The target is CsgC, a curli assembly protein from Hyphomicrobiales. The site of interest is a group of its beta strands and the loops around them.

Target sequence: MRHAAALLVGLAAACGAGDAVAQDGGAVATPSIAIVPTEAGVQITASAVGLGVAEIEGSVEIDRTGGSGTVTTRQNRTLKLSAGQSQDIARTALSLAKGDRISIRVVLRQGGRVVGKAEVSSGEP

Starting nanobody: QVQLQESGGGLVQPGGSLRLSCAASGRTSGGPATSWFRQAPGKEREFVATAFWGIDYNFYADSVQGRFTVSRDNAKNTVYLQMNSLKPEDTAVYYCAIGPGWSIGGGYPYWGQGTQVTVSS

The two are predicted to dock like this:
């Protein structure tokens, strides 16, 4: 059970998740982003964790910007979730060169309504 | 196990700057991610920024991108959060956390005690 810390980590970028829980008597799902270093770059997993039984549409957009320009990927998936169940929206491996930047956006929708967001980006000012 | 100590919090006026430190002890380097989170009164704890060992990339929540910078001092086993252009909504207790594998959505077994940042005129 990952009450305080773990759930809020993935939800921090979609800070409406906590608010959504308060507003509709129960949030339906929570977005999550996992980033794992690899030899050539990173592996990015975008997923959703159910807070109850729900059918949702997960969308993920990843931008990689570097010396060779910008590459954008978009992936969508309909997920049927139960409480505590995690399912991947997308799993993407990226090769990264020094100076490349990544932006990751995950949006969860139910019936067209946004029920969760997670947005993170790499950077050095 | 790993012990984490945050420091550098305080009271600052809007537009000001602070640098937070997260010093780790009891663990050698080996590729974990160190992340900063914050929690304002009455709100859920939220992700702020993370620094990886093993690759030279940092990640930021959109709300702080361009204003906050995370960096590392490997010799001191310390991660810093430089906070510039501070706003009242940045007021929170700031926590650092470290895990053996890093996931923005995953669990962190090691957390610091927190350091208070207050942005007020």
């Amino acid at each position: 059970m990952r009450h305080a810390a773990a759930l809020l980590v993935g939800l921090a970028a979609a800070c409406g998740a906590g608010d959504a829980v308060a507003q509709d008597g129960g949030a339906v799902a929570t977005p999550s982003i996992a980033i794992v270093p690899t030899e050539a770059g990173v592996q990015i997993t975008a997923s959703a964790v159910g807070l109850g039984v729900a059918e949702i549409e997960g969308s993920v957009e990843i931008d990689r910007t570097g010396g060779s320009g910008t590459v954008t990927t978009r992936q969508n998936r309909t997920l049927k979730l139960s409480a505590g169940q995690s399912q991947d929206i997308a799993r993407t491996a990226l090769s990264l060169a020094k100076g490349d930047r990544i932006s990751i956006r995950v949006v969860l929708r139910q019936g067209g309504r946004v029920v969760g967001k997670a947005e993170v980006s790499s950077g050095e000012p | 196990q790993v012990q984490l100590q945050e420091s550098g919090g305080g009271l600052v006026q809007p537009g000001g700057s602070l640098r937070l430190s997260c010093a780790a002890s009891g663990r050698t380097s080996g590729g974990p991610a160190t992340s900063w989170f914050r929690q304002a009164p009455g709100k859920e704890r939220e992700f702020v920024a993370t620094a990886f060992w093993g690759i030279d990339y940092n990640f930021y929540a959109d709300s702080v991108q361009g204003r906050f910078t995370v960096s590392r001092d490997n010799a001191k086993n310390t991660v810093y959060l430089q906070m510039n252009s501070l706003k009242p909504e940045d007021t929170a207790v700031y926590y650092c956390a470290i895990g053996p594998g890093w996931s923005i959505g995953g669990g962190y077994p090691y957390w610091g005690q927190g350091t208070q940042v207050t942005v007020s005129s």

Numbering is sequential along each chain, with no antibody scheme. Nothing here is measured: all structures and binding effects are computational predictions. Each mutant is compared with the parent sequence, meaning the best design so far. The first parent is the starting nanobody, which has no reliable modelled pose.

## Mutant 1: F59K

Predicted affinity for F59K declines from the parent sequence. A charged lysine replaces an aromatic ring in CDR2, but neither version docks convincingly, so contacts cannot explain the drop. Phe59 stays.

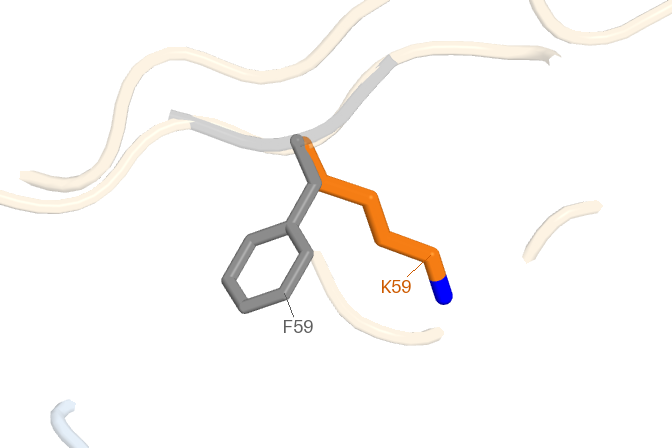
F59K, with the old binder laid onto the new pose and no target residue near enough to draw; close-ups show old side chains gray, new ones orange and target residues blue. In every panel, a dashed line is a polar contact in that particular model; the text goes by what most predictions agree on, which may be fewer bonds.

## Mutant 2: W102L/P109L

W102L/P109L is predicted to be a much better binder, and a defined pose appears. In CDR3, Leu102 rests against target Ile35 and their backbones hydrogen bond, as at a paired strand edge. Leu109 makes no lasting contact. Leu102 is the likelier cause, though losing a proline could also reshape the loop. Both mutations carry forward.

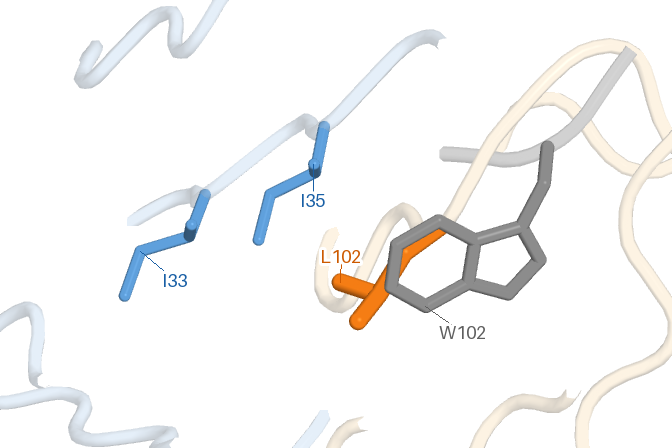
W102L with target Ile33 and Ile35.

## Mutant 3: G101W/L102Y

Relative to the parent sequence, G101W/L102Y makes a far poorer predicted binder. Trp101 leans on target Val36, which glycine only grazed. Tyr102 still meets target Ile35 but loses the backbone hydrogen bond. The pose shifts, and binder Ile104 comes off target Ser32. Two large rings may crowd the strand pairing, so the parent stands.

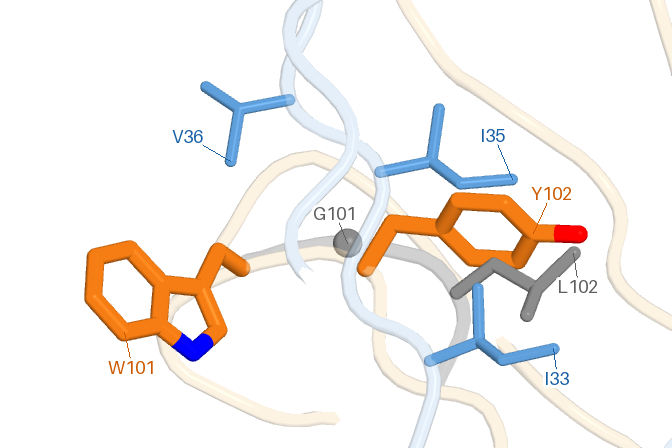
G101W/L102Y with target Ile33, Ile35 and Val36.

## Mutant 4: P32S/P100F

P32S/P100F leaves predicted affinity about unchanged. In CDR1, serine only brushes target Pro37, where proline sat firmly. In CDR3, Phe100 reaches target Val36 and Pro37 as faintly as proline did. Binder Ile104 trades its packing on target Ser32 and Ile33 for a backbone hydrogen bond to that serine, which may offset the losses. Neither mutation is kept.

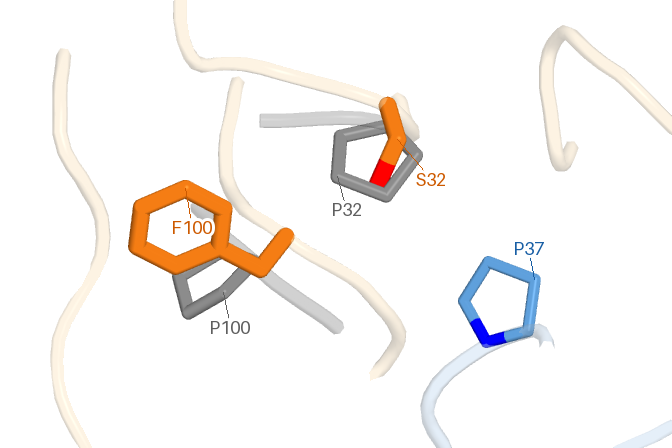
P32S/P100F with target Pro37.

## Mutant 5: F52W/I55A

F52W/I55A is expected to bind much worse and is dropped. In CDR2, Trp52 adds target Val36 to the Ile35 and Pro37 that phenylalanine covered, while Ala55 gives up isoleucine's light contacts. Further along, binder Tyr57 loses target Asp100, and binder Gln65 loses its hydrogen bond to target Ser121. The extra contact may come at the cost of how the whole loop sits.

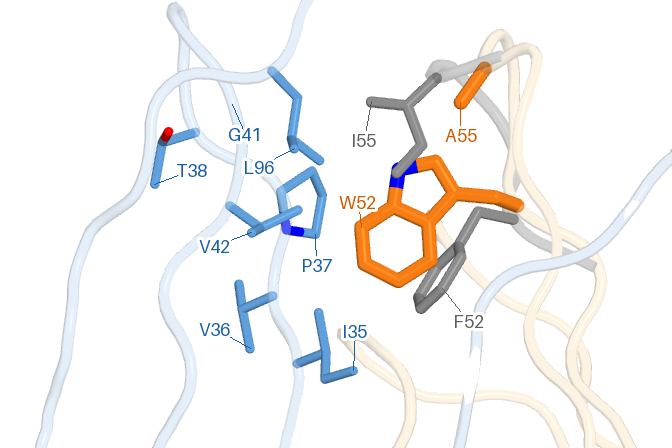
F52W/I55A with target residues including Ile35, Val36, Pro37 and Val42.

## Mutant 6: Y57K/N58D/G105P

Against the parent sequence, Y57K/N58D/G105P makes a poorer predicted binder. Tyr57 lay on target Leu96 and Asp100 and hydrogen bonded to the backbone of Ala97 and Asp100. Lysine retains only the Asp100 bond. Asp58 keeps asparagine's backbone bond to target Gly123, while CDR3's Pro105 grazes target Ala6 instead of Ser32. The pose moves, and binder Ile104 stops packing on target Ile33. Either the lost ring or the stiffened loop could be responsible, and nothing is kept.

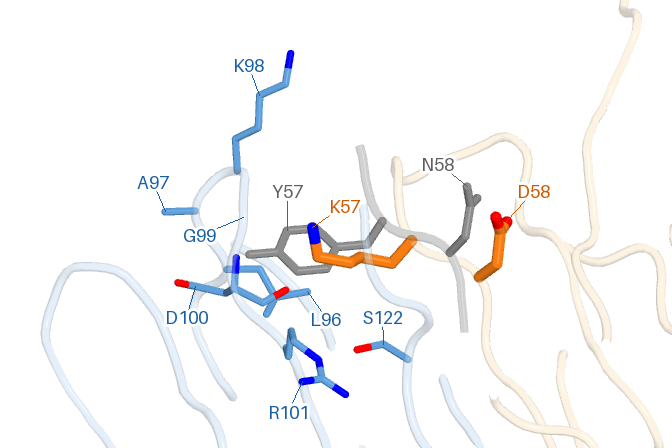
Y57K/N58D with target residues including Leu96, Ala97 and Asp100.

## Mutant 7: P100M/L102V

Predicted affinity for P100M/L102V falls steeply, so the parent stays. Met100 only skims target Arg2 and Pro37. Val102 preserves both the packing and the backbone bond with target Ile35, yet the pose shifts and binder Ile104 leaves target Ser32. Valine may be too short, or Pro100 may help shape the loop; this pair cannot tell us which.

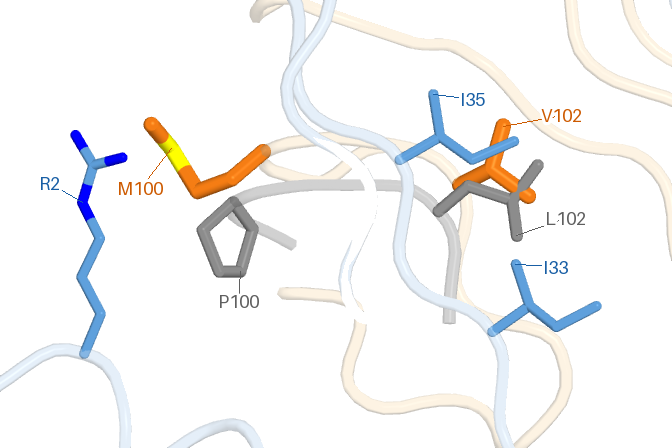
P100M/L102V with target Arg2, Ile33 and Ile35.

## Mutant 8: Y57D

Y57D is predicted to be a much worse binder and is discarded. Tyrosine's contacts with target Leu96, Ala97 and Asp100 all vanish, and the pose changes. As a single mutation, it shows that this position matters. Aspartate probably offers too little surface to cover the leucine, and its charge may be repelled by target Asp100.

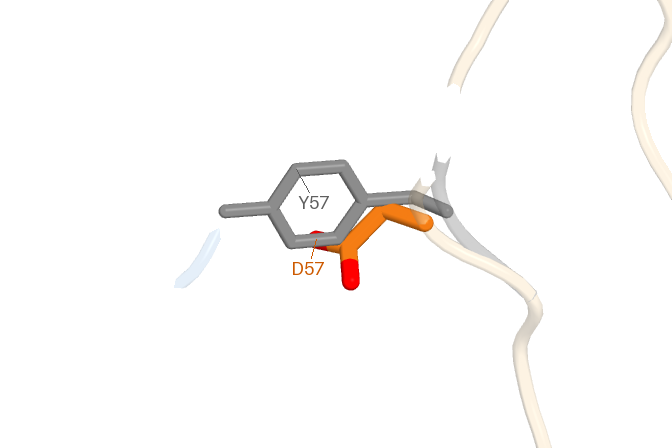
Y57D, with the old binder laid onto the new pose and no target residue near enough to draw.

## Mutant 9: W53F/D56G/Y57F

Compared with the parent sequence, W53F/D56G/Y57F makes a better predicted binder. Phe57 gives up tyrosine's hydrogen bonds but lies against target Leu96, Ala97 and Asp100, suggesting that the ring matters more than the hydroxyl. Binder positions 53 and 56 have no stable contact before or after, though they could affect CDR2's shape. The gain belongs to the set, and all three carry forward.

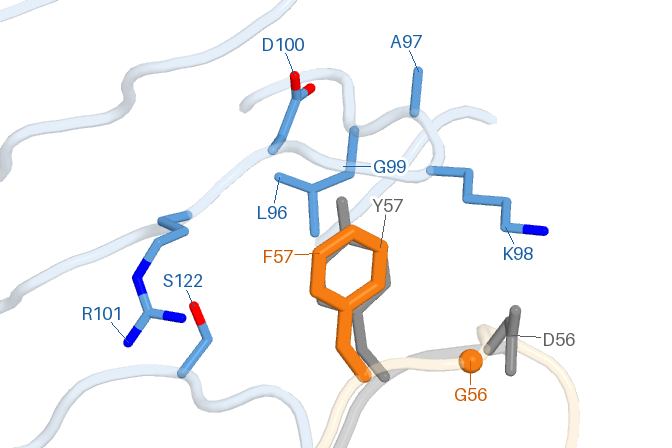
D56G/Y57F with target residues including Leu96, Ala97 and Asp100.

## Mutant 10: G107Q

G107Q lowers predicted affinity, so glycine stays. Neither residue engages the target from this CDR3 position. Binder Ile104 swaps packing on target Ser32 for a backbone hydrogen bond and also reaches target Val120. Those contacts don't clearly explain the decline; the loop may need glycine's flexibility.

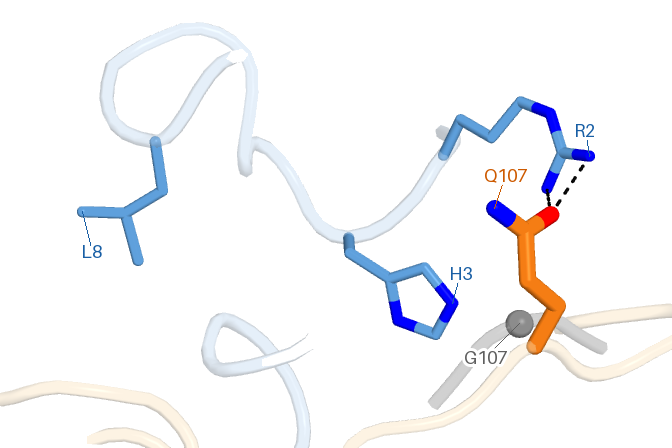
G107Q with target Arg2, His3 and Leu8.

## Mutant 11: F59L/P100Y/L102R

F59L/P100Y/L102R is expected to bind far worse, and no reliable pose remains. In the parent, Phe59 spans target Ile35, Ile102, Ser121 and Ser122, binder Leu102 holds the same Ile35, and Pro100 is peripheral. Shrinking one hydrophobic anchor while putting a charge on the other plausibly undoes the interface. All three are dropped.

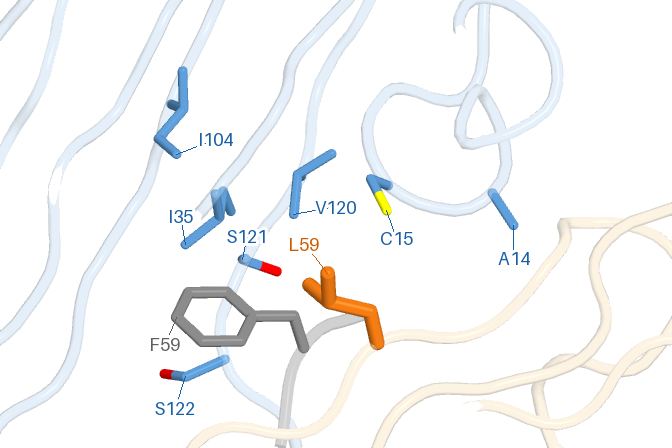
F59L with target residues including Ile35, Val120, Ser121 and Ser122.

## Mutant 12: F57Y/Y108D

Relative to the parent sequence, F57Y/Y108D makes a roughly equivalent predicted binder. Tyr57 regains its hydrogen bonds to the backbone of target Ala97 and Asp100, while CDR3 position 108 stays out of contact. Unless the two effects cancel, either ring serves at 57, and mutant 9's gain may owe something to its other mutations. The parent is retained.

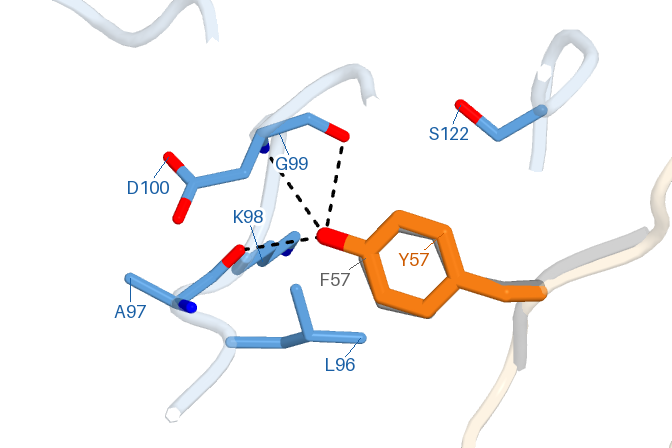
F57Y with target residues including Leu96, Ala97 and Asp100.

## Mutant 13: F57Y/L102W

Predicted affinity for F57Y/L102W drops sharply. Tyr57 makes its usual contacts and also reaches target Ile102 and Ser122. Trp102 keeps the backbone bond to target Ile35, but its ring settles on Pro37. In the shifted pose, binder Phe52 loses that proline and binder Ile104 stops packing on target Ser32 and Ile33. Since Tyr57 was tolerated in mutant 12, tryptophan's bulk is the likely culprit. Neither mutation is kept.

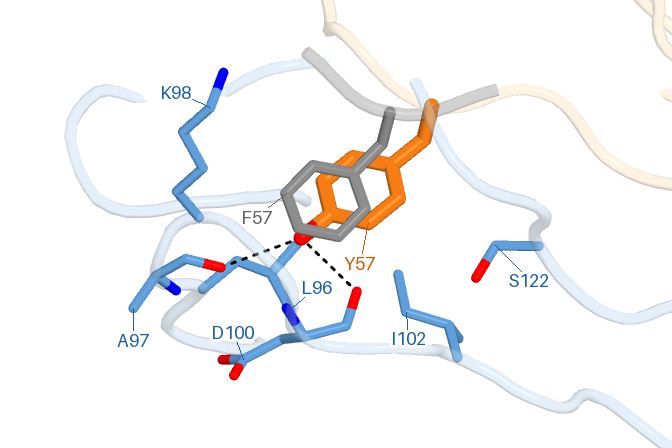
F57Y with target residues including Leu96, Asp100, Ile102 and Ser122.

## Mutant 14: G54N/G107N

G54N/G107N is predicted to be a worse binder, and both glycines stay. Neither the CDR2 nor the CDR3 position holds the target, before or after. As in mutant 10, binder Ile104 exchanges packing on target Ser32 for a backbone bond. Contacts explain little here, but a second decline on replacing Gly107 fits a role in loop shape.

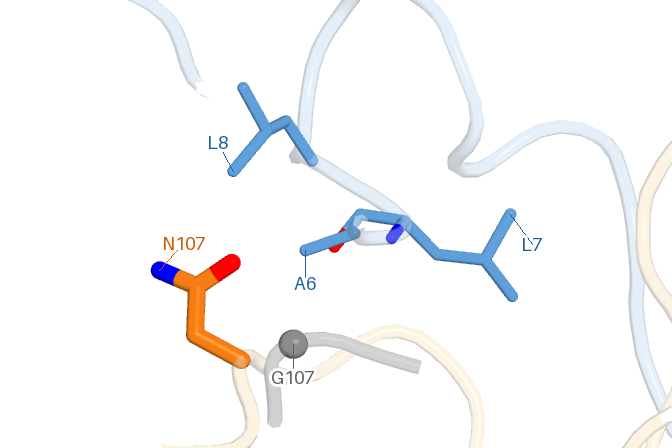
G107N with target Ala6, Leu7 and Leu8.

## Mutant 15: I104T

Against the parent sequence, I104T makes a better predicted binder and carries forward. Isoleucine packed on target Ser32 and Ile33, pairing backbones with the latter. Threonine keeps that pairing, packs on target Ala17 and Ile33, and adds a side-chain hydrogen bond to the Ile33 backbone. Binder Gly105 also gains a backbone bond to target Ser32. A small, branched residue with a hydroxyl seems well suited to the polar groups along a strand edge.

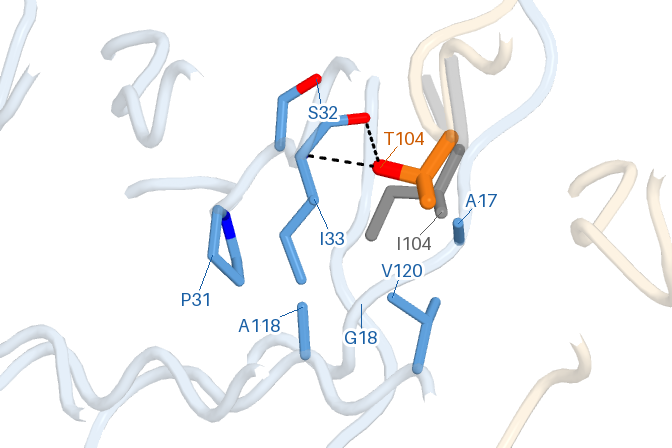
I104T with target residues including Ala17, Ser32 and Ile33.

## Mutant 16: I55V/G106Y

I55V/G106Y brings a large decline in predicted affinity. Val55 sits on target Pro37, which isoleucine only brushed. In CDR3, Tyr106 grazes target Leu8, Ala12, Ala13 and Ser86, where glycine made no contact. The pose shifts and binder Gly105 loses its bond to target Ser32, perhaps because the neighboring ring distorts the loop. The parent stands.

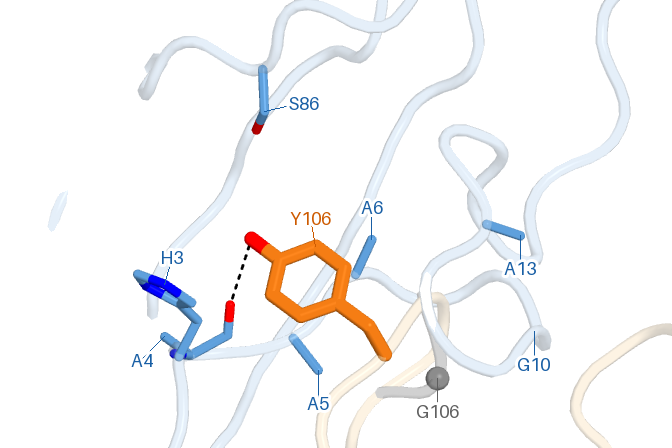
G106Y with target residues including Ala6, Ala13 and Ser86.

## Mutant 17: L102W/T104F

L102W/T104F is expected to be a far worse binder and no longer docks reliably. It replaces both CDR3 residues that paired with target Ile33 and Ile35. Large aromatics probably cannot fit while the backbones stay close, echoing mutant 13. Both are discarded.

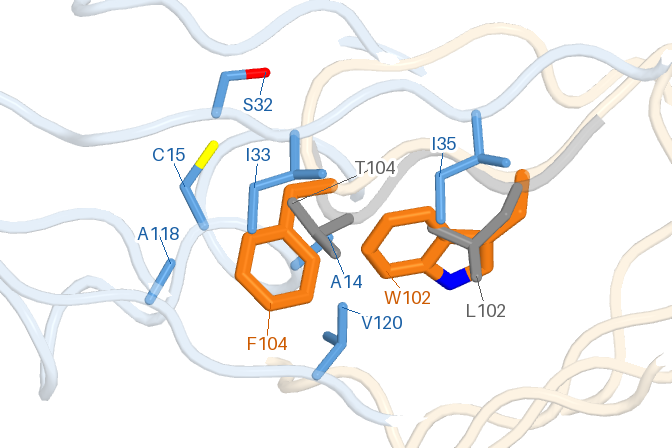
L102W/T104F with target residues including Ser32, Ile33 and Ile35.

## Mutant 18: P32Y/F57L/T104V

Relative to the parent sequence, P32Y/F57L/T104V makes a much poorer predicted binder and is dropped. Tyr32 loses proline's faint contact with target Pro37, and Leu57 only skims the loop that phenylalanine covered. Val104 matches threonine's shape but lacks the hydroxyl, retaining just the backbone bond to target Ile33. Framework Asp62 and Gln65 also lose hydrogen bonds to target Glu119 and Ser121. The cost cannot be assigned to any one mutation.

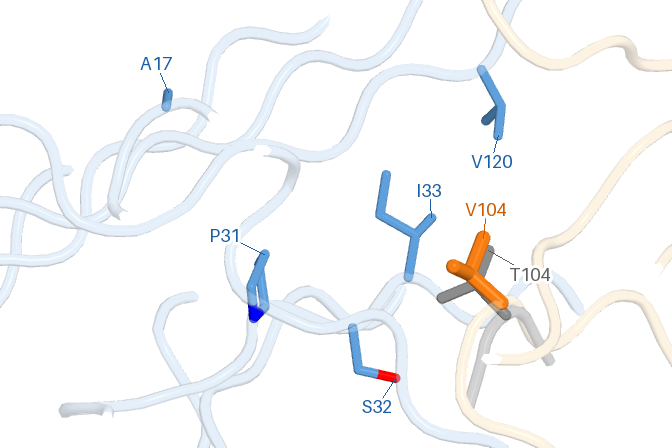
T104V with target residues including Ala17, Ser32 and Ile33.

## The resulting design and what the target asks for

The best design is mutant 15, which differs from the start by W53F/D56G/Y57F/W102L/I104T/P109L. It has a confidently modelled interface and is predicted to bind far better than the starting nanobody.

Final sequence: QVQLQESGGGLVQPGGSLRLSCAASGRTSGGPATSWFRQAPGKEREFVATAFFGIGFNFYADSVQGRFTVSRDNAKNTVYLQMNSLKPEDTAVYYCAIGPGLSTGGGYLYWGQGTQVTVSS

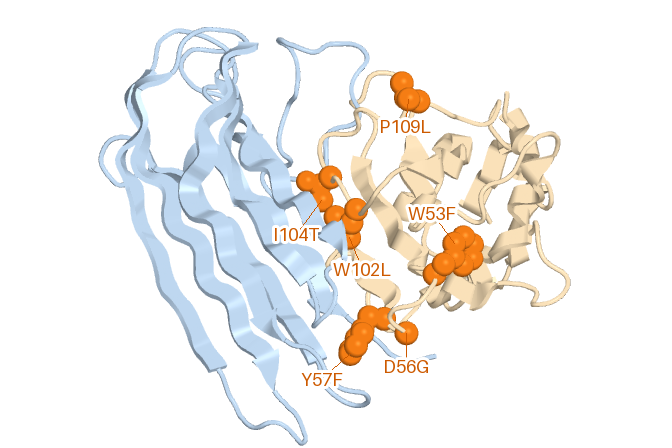
The final complex, with the target pale blue, the binder pale orange and side chains that differ from the start as orange spheres.

The predictions favor a CDR3 that pairs with the target strand from Ser32 to Ile35. That calls for a medium aliphatic, leucine, at binder position 102, and a small hydrogen-bonding threonine at 104. Glycines at 105 to 107 appear worth preserving, with the clearest evidence at 107.

In CDR2, they favor aromatic rings: Phe52 on target Ile35 and Pro37, phenylalanine or tyrosine at 57 on the Leu96 to Asp100 loop, and Phe59 across target Ile35, Ile102, Ser121 and Ser122. Binder Asn58, Tyr60 and Asp62 add backbone bonds along target Glu119 to Gly123, supported by Gln65, while framework Arg45 and Phe47 bond to target Gly16.

The things to avoid, going by these predictions, are charge at binder positions 57, 59 and 102, and large rings at 102 or 104, though several of these were seen only in combination. Extra contacts from a bigger side chain seem to help little when they disturb the backbone pairing.